User: What surface does this nanobody cover on its target, a DUF6968 domain-containing protein from a Chromatiales bacterium?

Target: MDVPIAKSEIIYCSTDGEELATVIQVGQLRQQDEQRWACDVEIPGVERKRTIHGDDSLHALILAMGFLADRLEYLVTTGASVLSPDTREPAPISKIVPRL

Starting nanobody: QVQLQESGGGLVQAGGSLRLSCAASGSTSDIWLMGWYRQAPGKEREFVAGIYSFGITVYADSVKGRFTISRDNAKNTVYLQMNSLKPEDTAVYYCAVGGFDGADYPYSDEEAYDYWGQGTQVTVSS

Structure prediction before any mutation:
């Protein structure tokens, strides 16, 4: 991701116990055609770049944030954990990526 | 593997209402998007409505204001309330669900959806 509009640092702990210092990134809103907007999201080493589409720029951003929240929640439900980089304590996904 | 069971189709007069239901069962924990498509005889299957796991809804222009999609996450069930029905709404209606791997596709692209129901017939008479 070239220049994110937002980012948040995390430590991701995989189900096999490996730790990865990484960053949640939200990309710039871009118009793809008259009726379609895109917002990229990425978590290097955890979630490949995803291009989330919406009907306008706000819609694309809202869906991108929803994707990050639900995807991280799913990963934690299946055995991963997300730690705060400062304290290395587990952080609820809702505190990192609040649901709208 | 996800199995979809649709219900609620039938014959109704123009101006009437129907409510479709679709229950998802199986490995449902990664469902990101649930939706409805329809296919009239001799036409391509087209997007009708969709709902994301966090409750945001999307609609085809032809049904906005008349159809309402909703979901019960505890039951993994999606509903389509169809009001002010017109003869041009006559079609087989398909339930579809997609997981996180399909999120790169727009909600109106069939590639966003991994599993499809068998369809339920809706017939609107004049």
């Amino acid at each position: 991701m070239d220049v994110p509009i937002a980012k948040s640092e995390i430590i991701y702990c995989s189900t096999d116990g490996e730790e990865l210092a990484t960053v949640i990134q939200v990309g710039q809103l871009r118009q793809q055609d008259e009726q379609r907007w895109a917002c990229d999201v990425e978590i290097p080493g955890v979630e490949r770049k995803r291009t989330i589409h919406g009907d306008d720029s706000l819609h694309a951003l809202i869906l991108a944030m929803g994707f990050l929240a639900d995807r991280l929640e799913y990963l934690v439900t299946t055995g991963a954990s997300v730690l705060s980089p400062d304290t290395r304590e587990p952080a609820p996904i809702s505190k990192i990526v609040p649901r709208l | 593997q996800v199995q979809l069971q649709e219900s609620g189709g039938g014959l109704v007069q123009a101006g009437g209402s129907l409510r479709l239901s679709c229950a998802a069962s199986g490995s449902t924990s990664d469902i990101w998007l649930m939706g409805w498509y329809r296919q009239a005889p001799g036409k391509e299957r087209e997007f009708v409505a969709g709902i994301y796991s966090f409750g945001i809804t999307v609609y085809a222009d032809s049904v906005k204001g008349r159809f309402t999609i909703s979901r019960d996450n505890a039951k993994n069930t999606v509903y389509l309330q169809m009001n002010s029905l017109k003869p041009e709404d006559t079609a087989v209606y398909y339930c579809a669900v997609g997981g996180f791997d399909g999120a790169d596709y727009p909600y109106s692209d069939e590639e966003a959806y991994d599993y499809w129901g068998q369809g339920t017939q809706v017939t609107v008479s004049s």

Model: It covers one face of a target helix, with greasy Ile62, Leu63, Phe67 and Tyr74 around Gly66, Asp70 and Arg71. Beside it lie strands and loops bearing the target's Arg36, Arg48, Arg50, His53 and Asp55. Numbering is sequential along each chain, not an antibody scheme. All structures and outcomes here come from computer predictions, not measurements.

User: What do the binder replacements D104Y and Y105F do in CDR3?

Model: Their predicted effect is strongly negative, and no reliable pose emerges. Binder Asp104 forms salt bridges with target Arg48 and Arg50 and hydrogen-bonds to the Thr51 backbone, whereas binder Tyr105 only grazes target His53. Losing the charge is the likelier cause, though the pair cannot be separated.

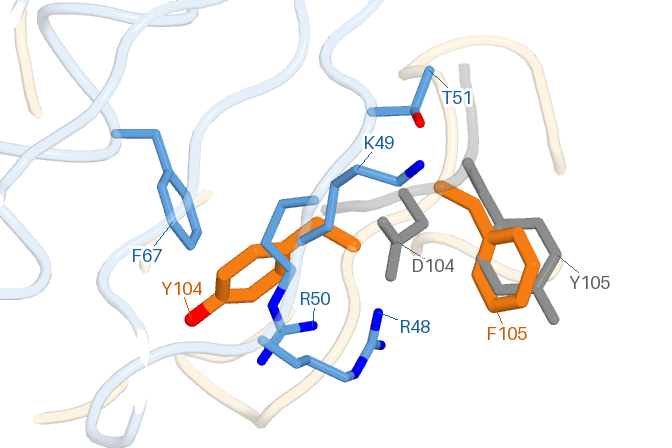
D104Y and Y105F laid onto the earlier pose near target Arg48, Arg50 and Thr51, with old side chains gray, new ones orange and target residues blue. Here and below, any dashes link polar atoms that lie close in one sampled model; some don't hold up in repeat predictions, and the text doesn't count them.

User: What about F54Y in CDR2 with P106D in CDR3?

Model: The predicted effect is negative. Binder Tyr54 keeps the phenylalanine's packing on target Leu63 and Gly66 and adds a hydrogen bond to the Ile62 backbone. Binder Asp106 lies against target Arg36 and His53, as proline does. These contacts don't explain the decline.

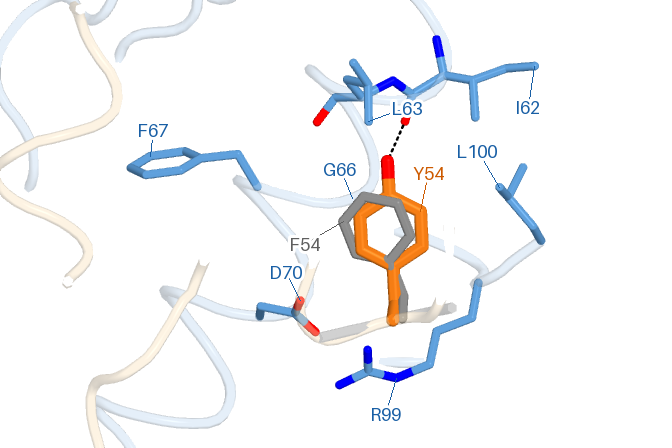
F54Y beside target Ile62, Leu63 and Gly66.

User: And W32L in CDR1, with Y52E and V58S in CDR2?

Model: This mutant has a strongly negative predicted effect and no dependable pose. In the starting design, binder Trp32 covers target Gly66 and Phe67, Tyr52 rests on target Leu63, and Val58 brushes target His59. Removing two rings and putting a charge beside a leucine probably suits this greasy face poorly.

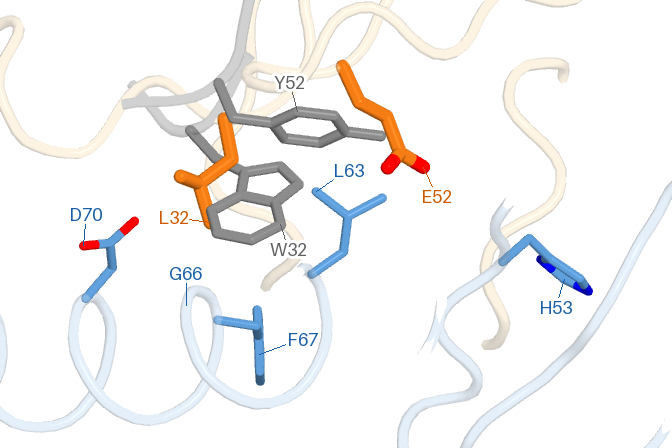
W32L and Y52E near target Leu63, Gly66 and Phe67.

User: How does F100D with Y105F, both in CDR3, fare?

Model: The effect is predicted to be negative. Binder Phe100 spans target Phe67, Asp70, Arg71 and Tyr74. Of these, aspartate reaches only Arg71, forming a salt bridge, while binder Asp101 loses its bridge to target Arg50. Position 105 remains marginal. One new ion pair seems poor compensation for a broadly packed ring.

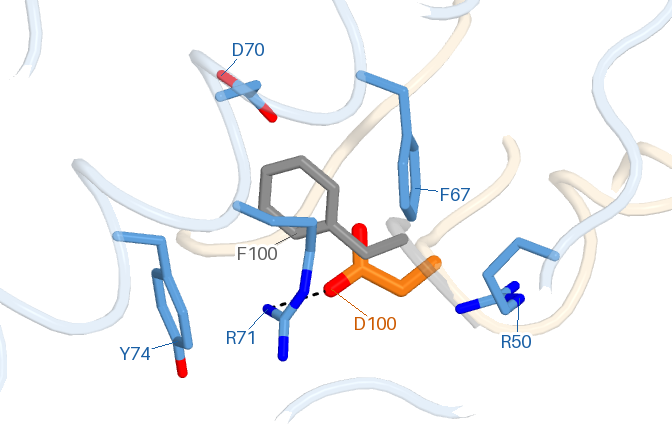
F100D among target Phe67, Asp70, Arg71 and Tyr74.

User: What happens with Y52R, S53K and D101S?

Model: A large negative effect is predicted, with no trustworthy pose. The original binder residues supply packing on target Leu63, a hydrogen bond to Asp70 and a salt bridge to Arg50, respectively. The mutant also becomes more positively charged opposite an arginine-rich surface, which may add to the harm.

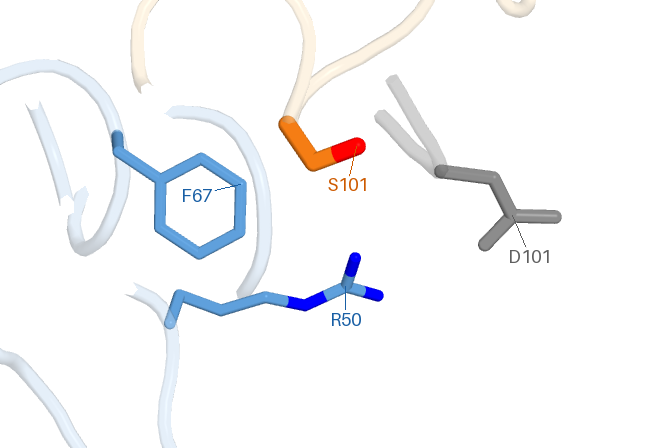
D101S laid onto the earlier pose, by target Arg50 and Phe67.

User: And Y52Q with D104T?

Model: Strongly negative in the prediction, which cannot place the binder with confidence. Glutamine lacks the ring that meets target Leu63, and threonine can hydrogen-bond but cannot form salt bridges with target Arg48 and Arg50. Either loss could be responsible.

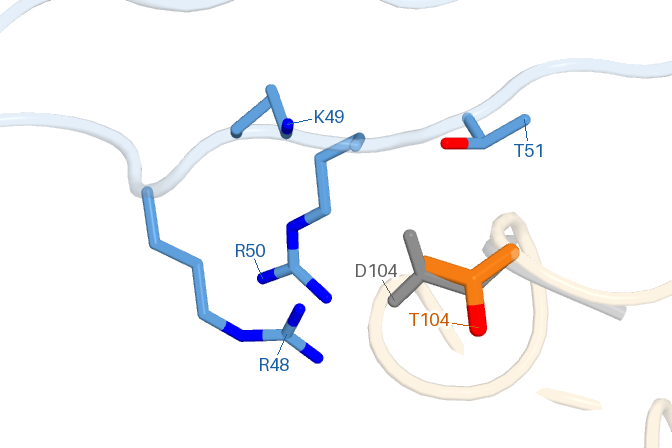
D104T near target Arg48, Arg50 and Thr51.

User: What does A103W with P106D do in CDR3?

Model: The predicted effect is negative. Binder Ala103 sits against target Phe67, but tryptophan lies on Arg48 instead, making a backbone hydrogen bond with target Thr51. Binder Asp106 gains a salt bridge to target Arg36, and Trp32 shifts its packing. Meanwhile, binder Asp101 and Asp104 lose their bridges to target Arg50 and Arg48, respectively, so the bulky ring may be disturbing the loop's fit.

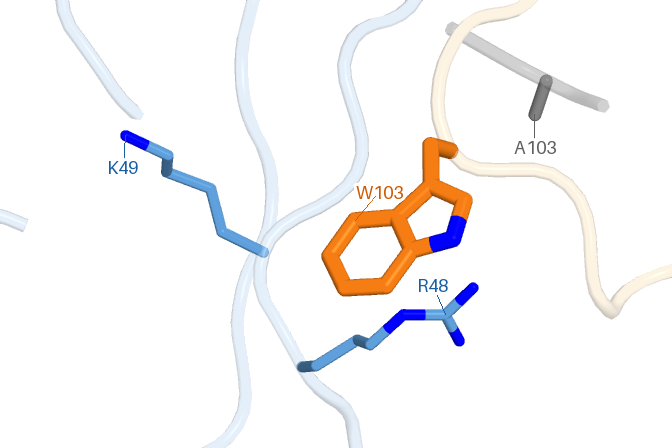
A103W by target Arg48 and Lys49, with the old binder laid onto the new pose.

User: What about D104R and P106E?

Model: Here the predicted effect is sharply negative, and the pose is uncertain. Glutamate replaces the proline resting on target Arg36 and His53, while arginine reverses the charge facing target Arg48 and Arg50. Repulsion there is a plausible explanation.

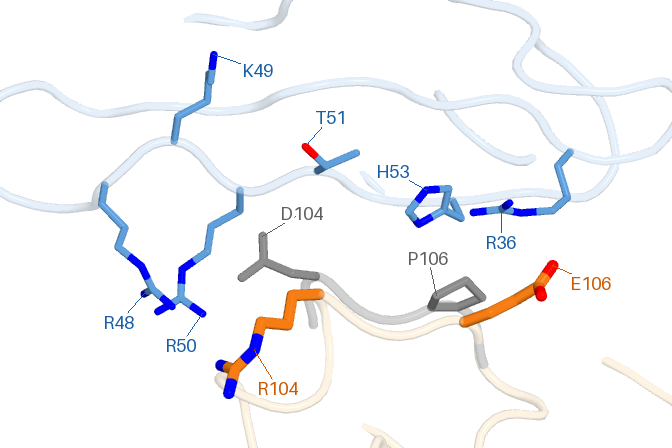
D104R and P106E near target Arg36, Arg48, Arg50 and His53.

User: And I56A in CDR2 with P106S?

Model: The predicted effect is positive, making this mutant the current lead. Binder Ile56 packs against target Ile62 and Leu63, whereas alanine only skims Leu63. Serine likewise has less contact than proline with target Arg36 and His53. The contacts don't account for the gain, but suggest that neither original side chain is essential.

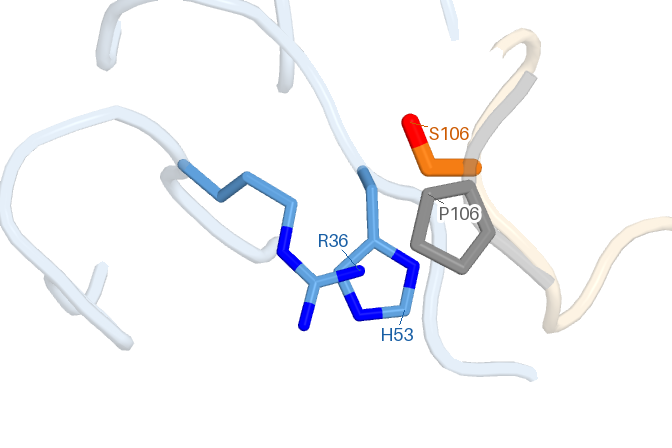
P106S beside target Arg36 and His53.

User: On that background, what do Y52R and D104S do?

Model: They have a strongly negative predicted effect, leaving no credible pose. The binder gives up both its ring on target Leu63 and its carboxylate at target Arg48 and Arg50. Serine is small and polar, but presumably cannot stand in for that charge.

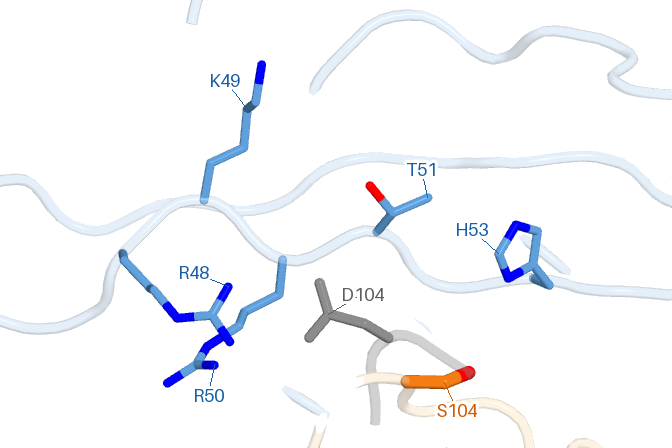
D104S near target Arg48, Arg50, Thr51 and His53.

User: How about G102N, S106P and S108T, all in CDR3?

Model: Together their predicted effect is positive, and all three join Ala56 in the current lead. The restored proline packs on target Arg36 and His53, while binder positions 102 and 108 have no stable target contact before or after. Binder Trp32 moves off target Gly66 and hydrogen-bonds to Asp70, which binder Phe54 now also packs against. Binder Phe100 loses a backbone hydrogen bond to target Arg50. The gain may reflect a reseating on the helix.

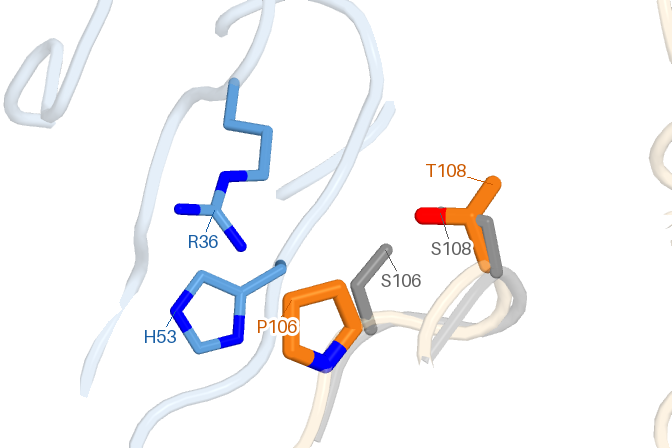
S106P and S108T by target Arg36 and His53.

User: What comes of W32Y with D104T?

Model: The predicted effect is strongly negative. Binder Tyr32 still meets target Phe67 but lacks tryptophan's packing and hydrogen bond with Asp70. Binder Thr104 keeps only the backbone hydrogen bond to target His53, losing the salt bridges and the bond to Thr51. Both the helix and the arginine patch lose contacts, so each replacement may contribute.

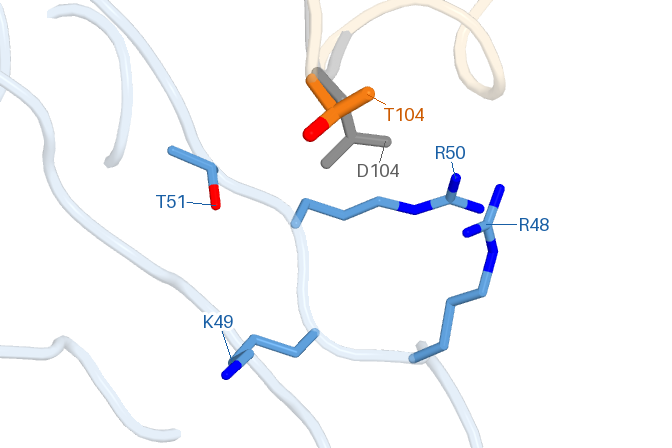
D104T beside target Arg48, Arg50 and Thr51.

User: And S29N in CDR1 with D109L in CDR3?

Model: This pair's predicted effect is negative. Binder Asn29 packs on target Tyr74, which serine only brushes, and position 109 stays at the fringe of target Arg36. Binder Trp32 regains target Gly66 but loses its hydrogen bond to Asp70. That loss, or removing an acid near an arginine, may outweigh the added packing.

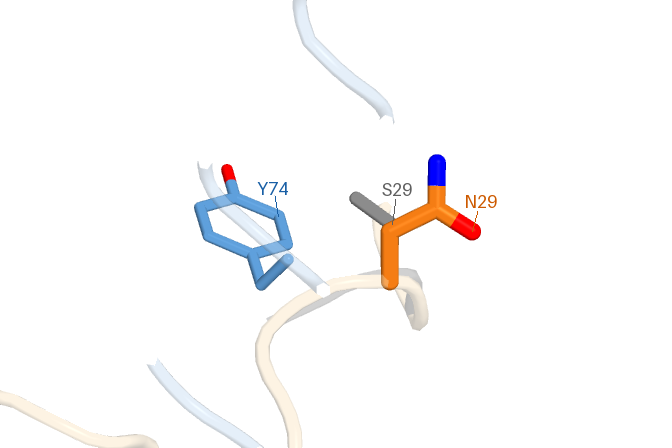
S29N beside target Tyr74.

User: What about S53G and D101P?

Model: The predicted effect is about neutral, so the current lead stays. Glycine drops binder Ser53's hydrogen bond to target Asp70. Proline drops binder Asp101's salt bridge to target Arg50 but retains the backbone hydrogen bond. Both side chains appear dispensable, at least when replaced together.

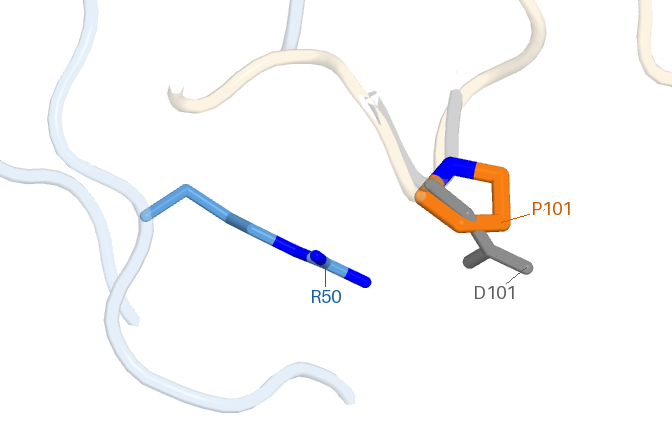
D101P beside target Arg50.

User: How do S29I and V58I compare?

Model: Their effect is predicted to be strongly negative. Binder Ile29 loses serine's light touch on target Tyr74, and Ile58 only grazes target Asp55 and His59, much as valine grazes His59. These local changes explain little. The cost may be indirect, since binder Trp32 and Phe54 both lose their packing on target Asp70, and Trp32 its hydrogen bond.

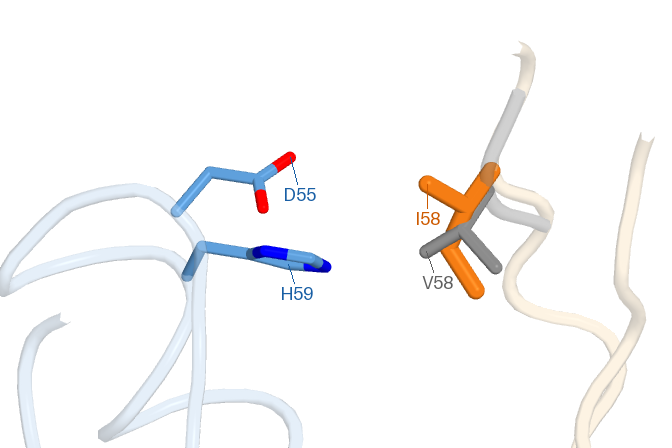
V58I near target Asp55 and His59.

User: And S29L, W32N and F100Y?

Model: A strongly negative effect is predicted. Binder Tyr100 preserves phenylalanine's packing and adds hydrogen bonds to target Asp70 and Arg50, the latter through its backbone. Binder Leu29 stays marginal at target Tyr74. Binder Asn32, however, scarcely reaches target Phe67 and loses Asp70, while binder Tyr107 stops packing on target Asp55. The missing tryptophan is the likeliest cause.

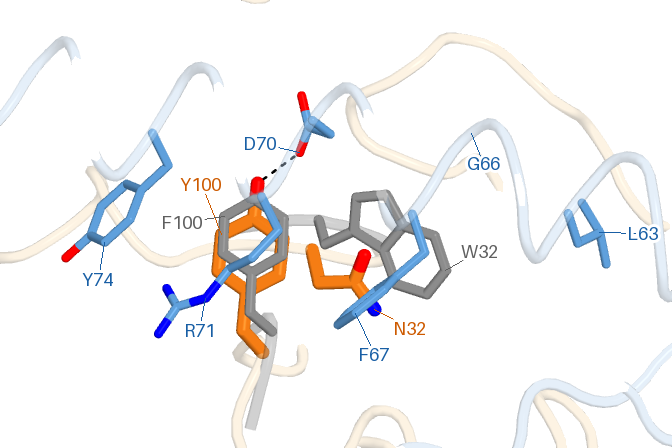
F100Y and W32N near target Phe67, Asp70, Arg71 and Tyr74.

User: What do F100M and D104A do?

Model: The predicted effect is heavily negative, with no reliable placement. Flexible methionine replaces the flat ring spanning target Phe67 to Tyr74, and alanine offers nothing to the charges of target Arg48 and Arg50. The mutant probably weakens two anchors at once.

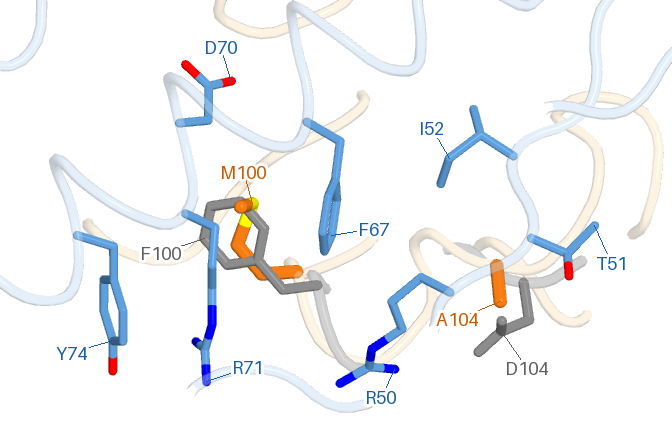
F100M and D104A near target Arg50, Thr51, Phe67 and Tyr74.

User: What about M34R in CDR1 with P106G?

Model: The predicted effect is positive, and the current lead takes on both. Neither methionine nor arginine at binder position 34 touches the target consistently, and glycine has less contact than proline with target Arg36 and His53. Binder Phe54 gains packing on target Ile62, while Ser53 loses its hydrogen bond to target Asp70. The loops may settle differently, but the contacts give no clear reason.

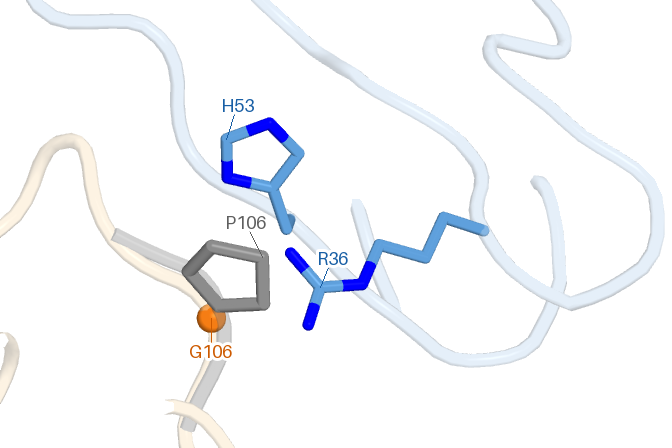
P106G beside target Arg36 and His53.

User: And D30E, W32Q and Y52S?

Model: Their predicted effect is strongly negative, and no pose is convincing. In the current lead, binder Asp30 rests on target Tyr74, Trp32 on Ile52, Phe67 and Asp70, and Tyr52 on Leu63. Glutamate merely lengthens an acid, so exchanging two rings for smaller polar side chains probably matters more.

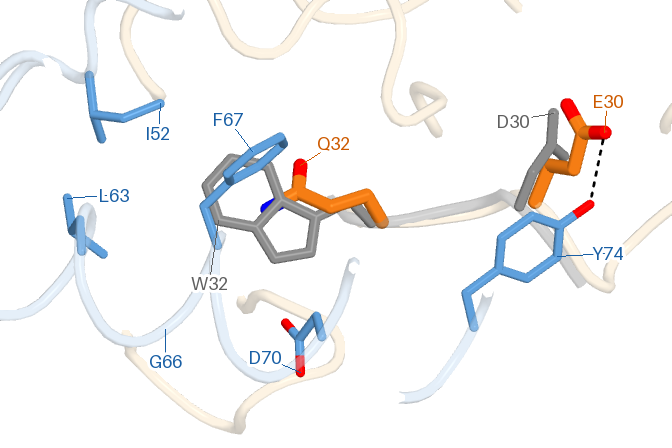
W32Q and D30E near target Ile52, Phe67, Asp70 and Tyr74.

User: Which design comes out best overall?

Model: The one carrying M34R, I56A, G102N, P106G and S108T. Its predicted interface is confident and far better than the starting one.

Final nanobody: QVQLQESGGGLVQAGGSLRLSCAASGSTSDIWLRGWYRQAPGKEREFVAGIYSFGATVYADSVKGRFTISRDNAKNTVYLQMNSLKPEDTAVYYCAVGGFDNADYGYTDEEAYDYWGQGTQVTVSS

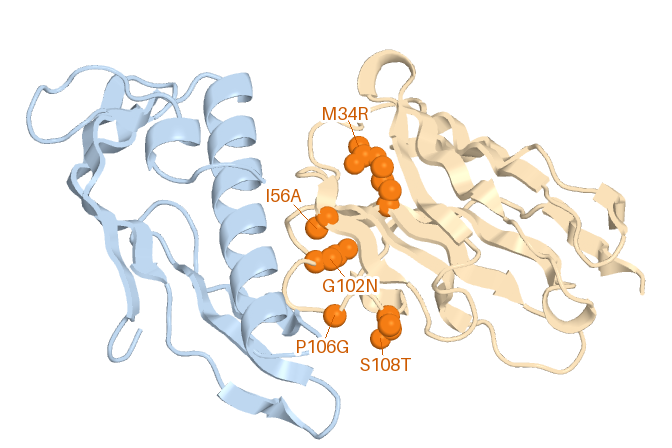
The final complex, with the target pale blue, the binder pale orange and side chains that differ from the start as orange spheres.

User: So what does this target want from a binder?

Model: The predictions favor aromatic rings along the target helix. Binder Trp32 covers target Ile52 and Phe67 and hydrogen-bonds to Asp70, Tyr52 meets Leu63, Phe54 spans Ile62 to Asp70, and Phe100 spans Phe67 to Tyr74, with little Ala103 also against Phe67.

On the neighboring strands and loops, they favor acidic and polar partners, above all binder Asp104 for target Arg48 and Arg50. In the final design, binder Tyr107 hydrogen-bonds to target Asp55, and Thr108 and Asp109 engage target Arg36. Binder positions 53 and 101 appear tolerant, 56 can be small, and 106 accepts serine, proline or glycine.

The predictions argue against removing the charge at binder position 104, replacing the rings at 32, 52 or 100, adding bulk at 103, or placing an acid at 106. Every mutant combines replacements, so these preferences for single positions remain inferences.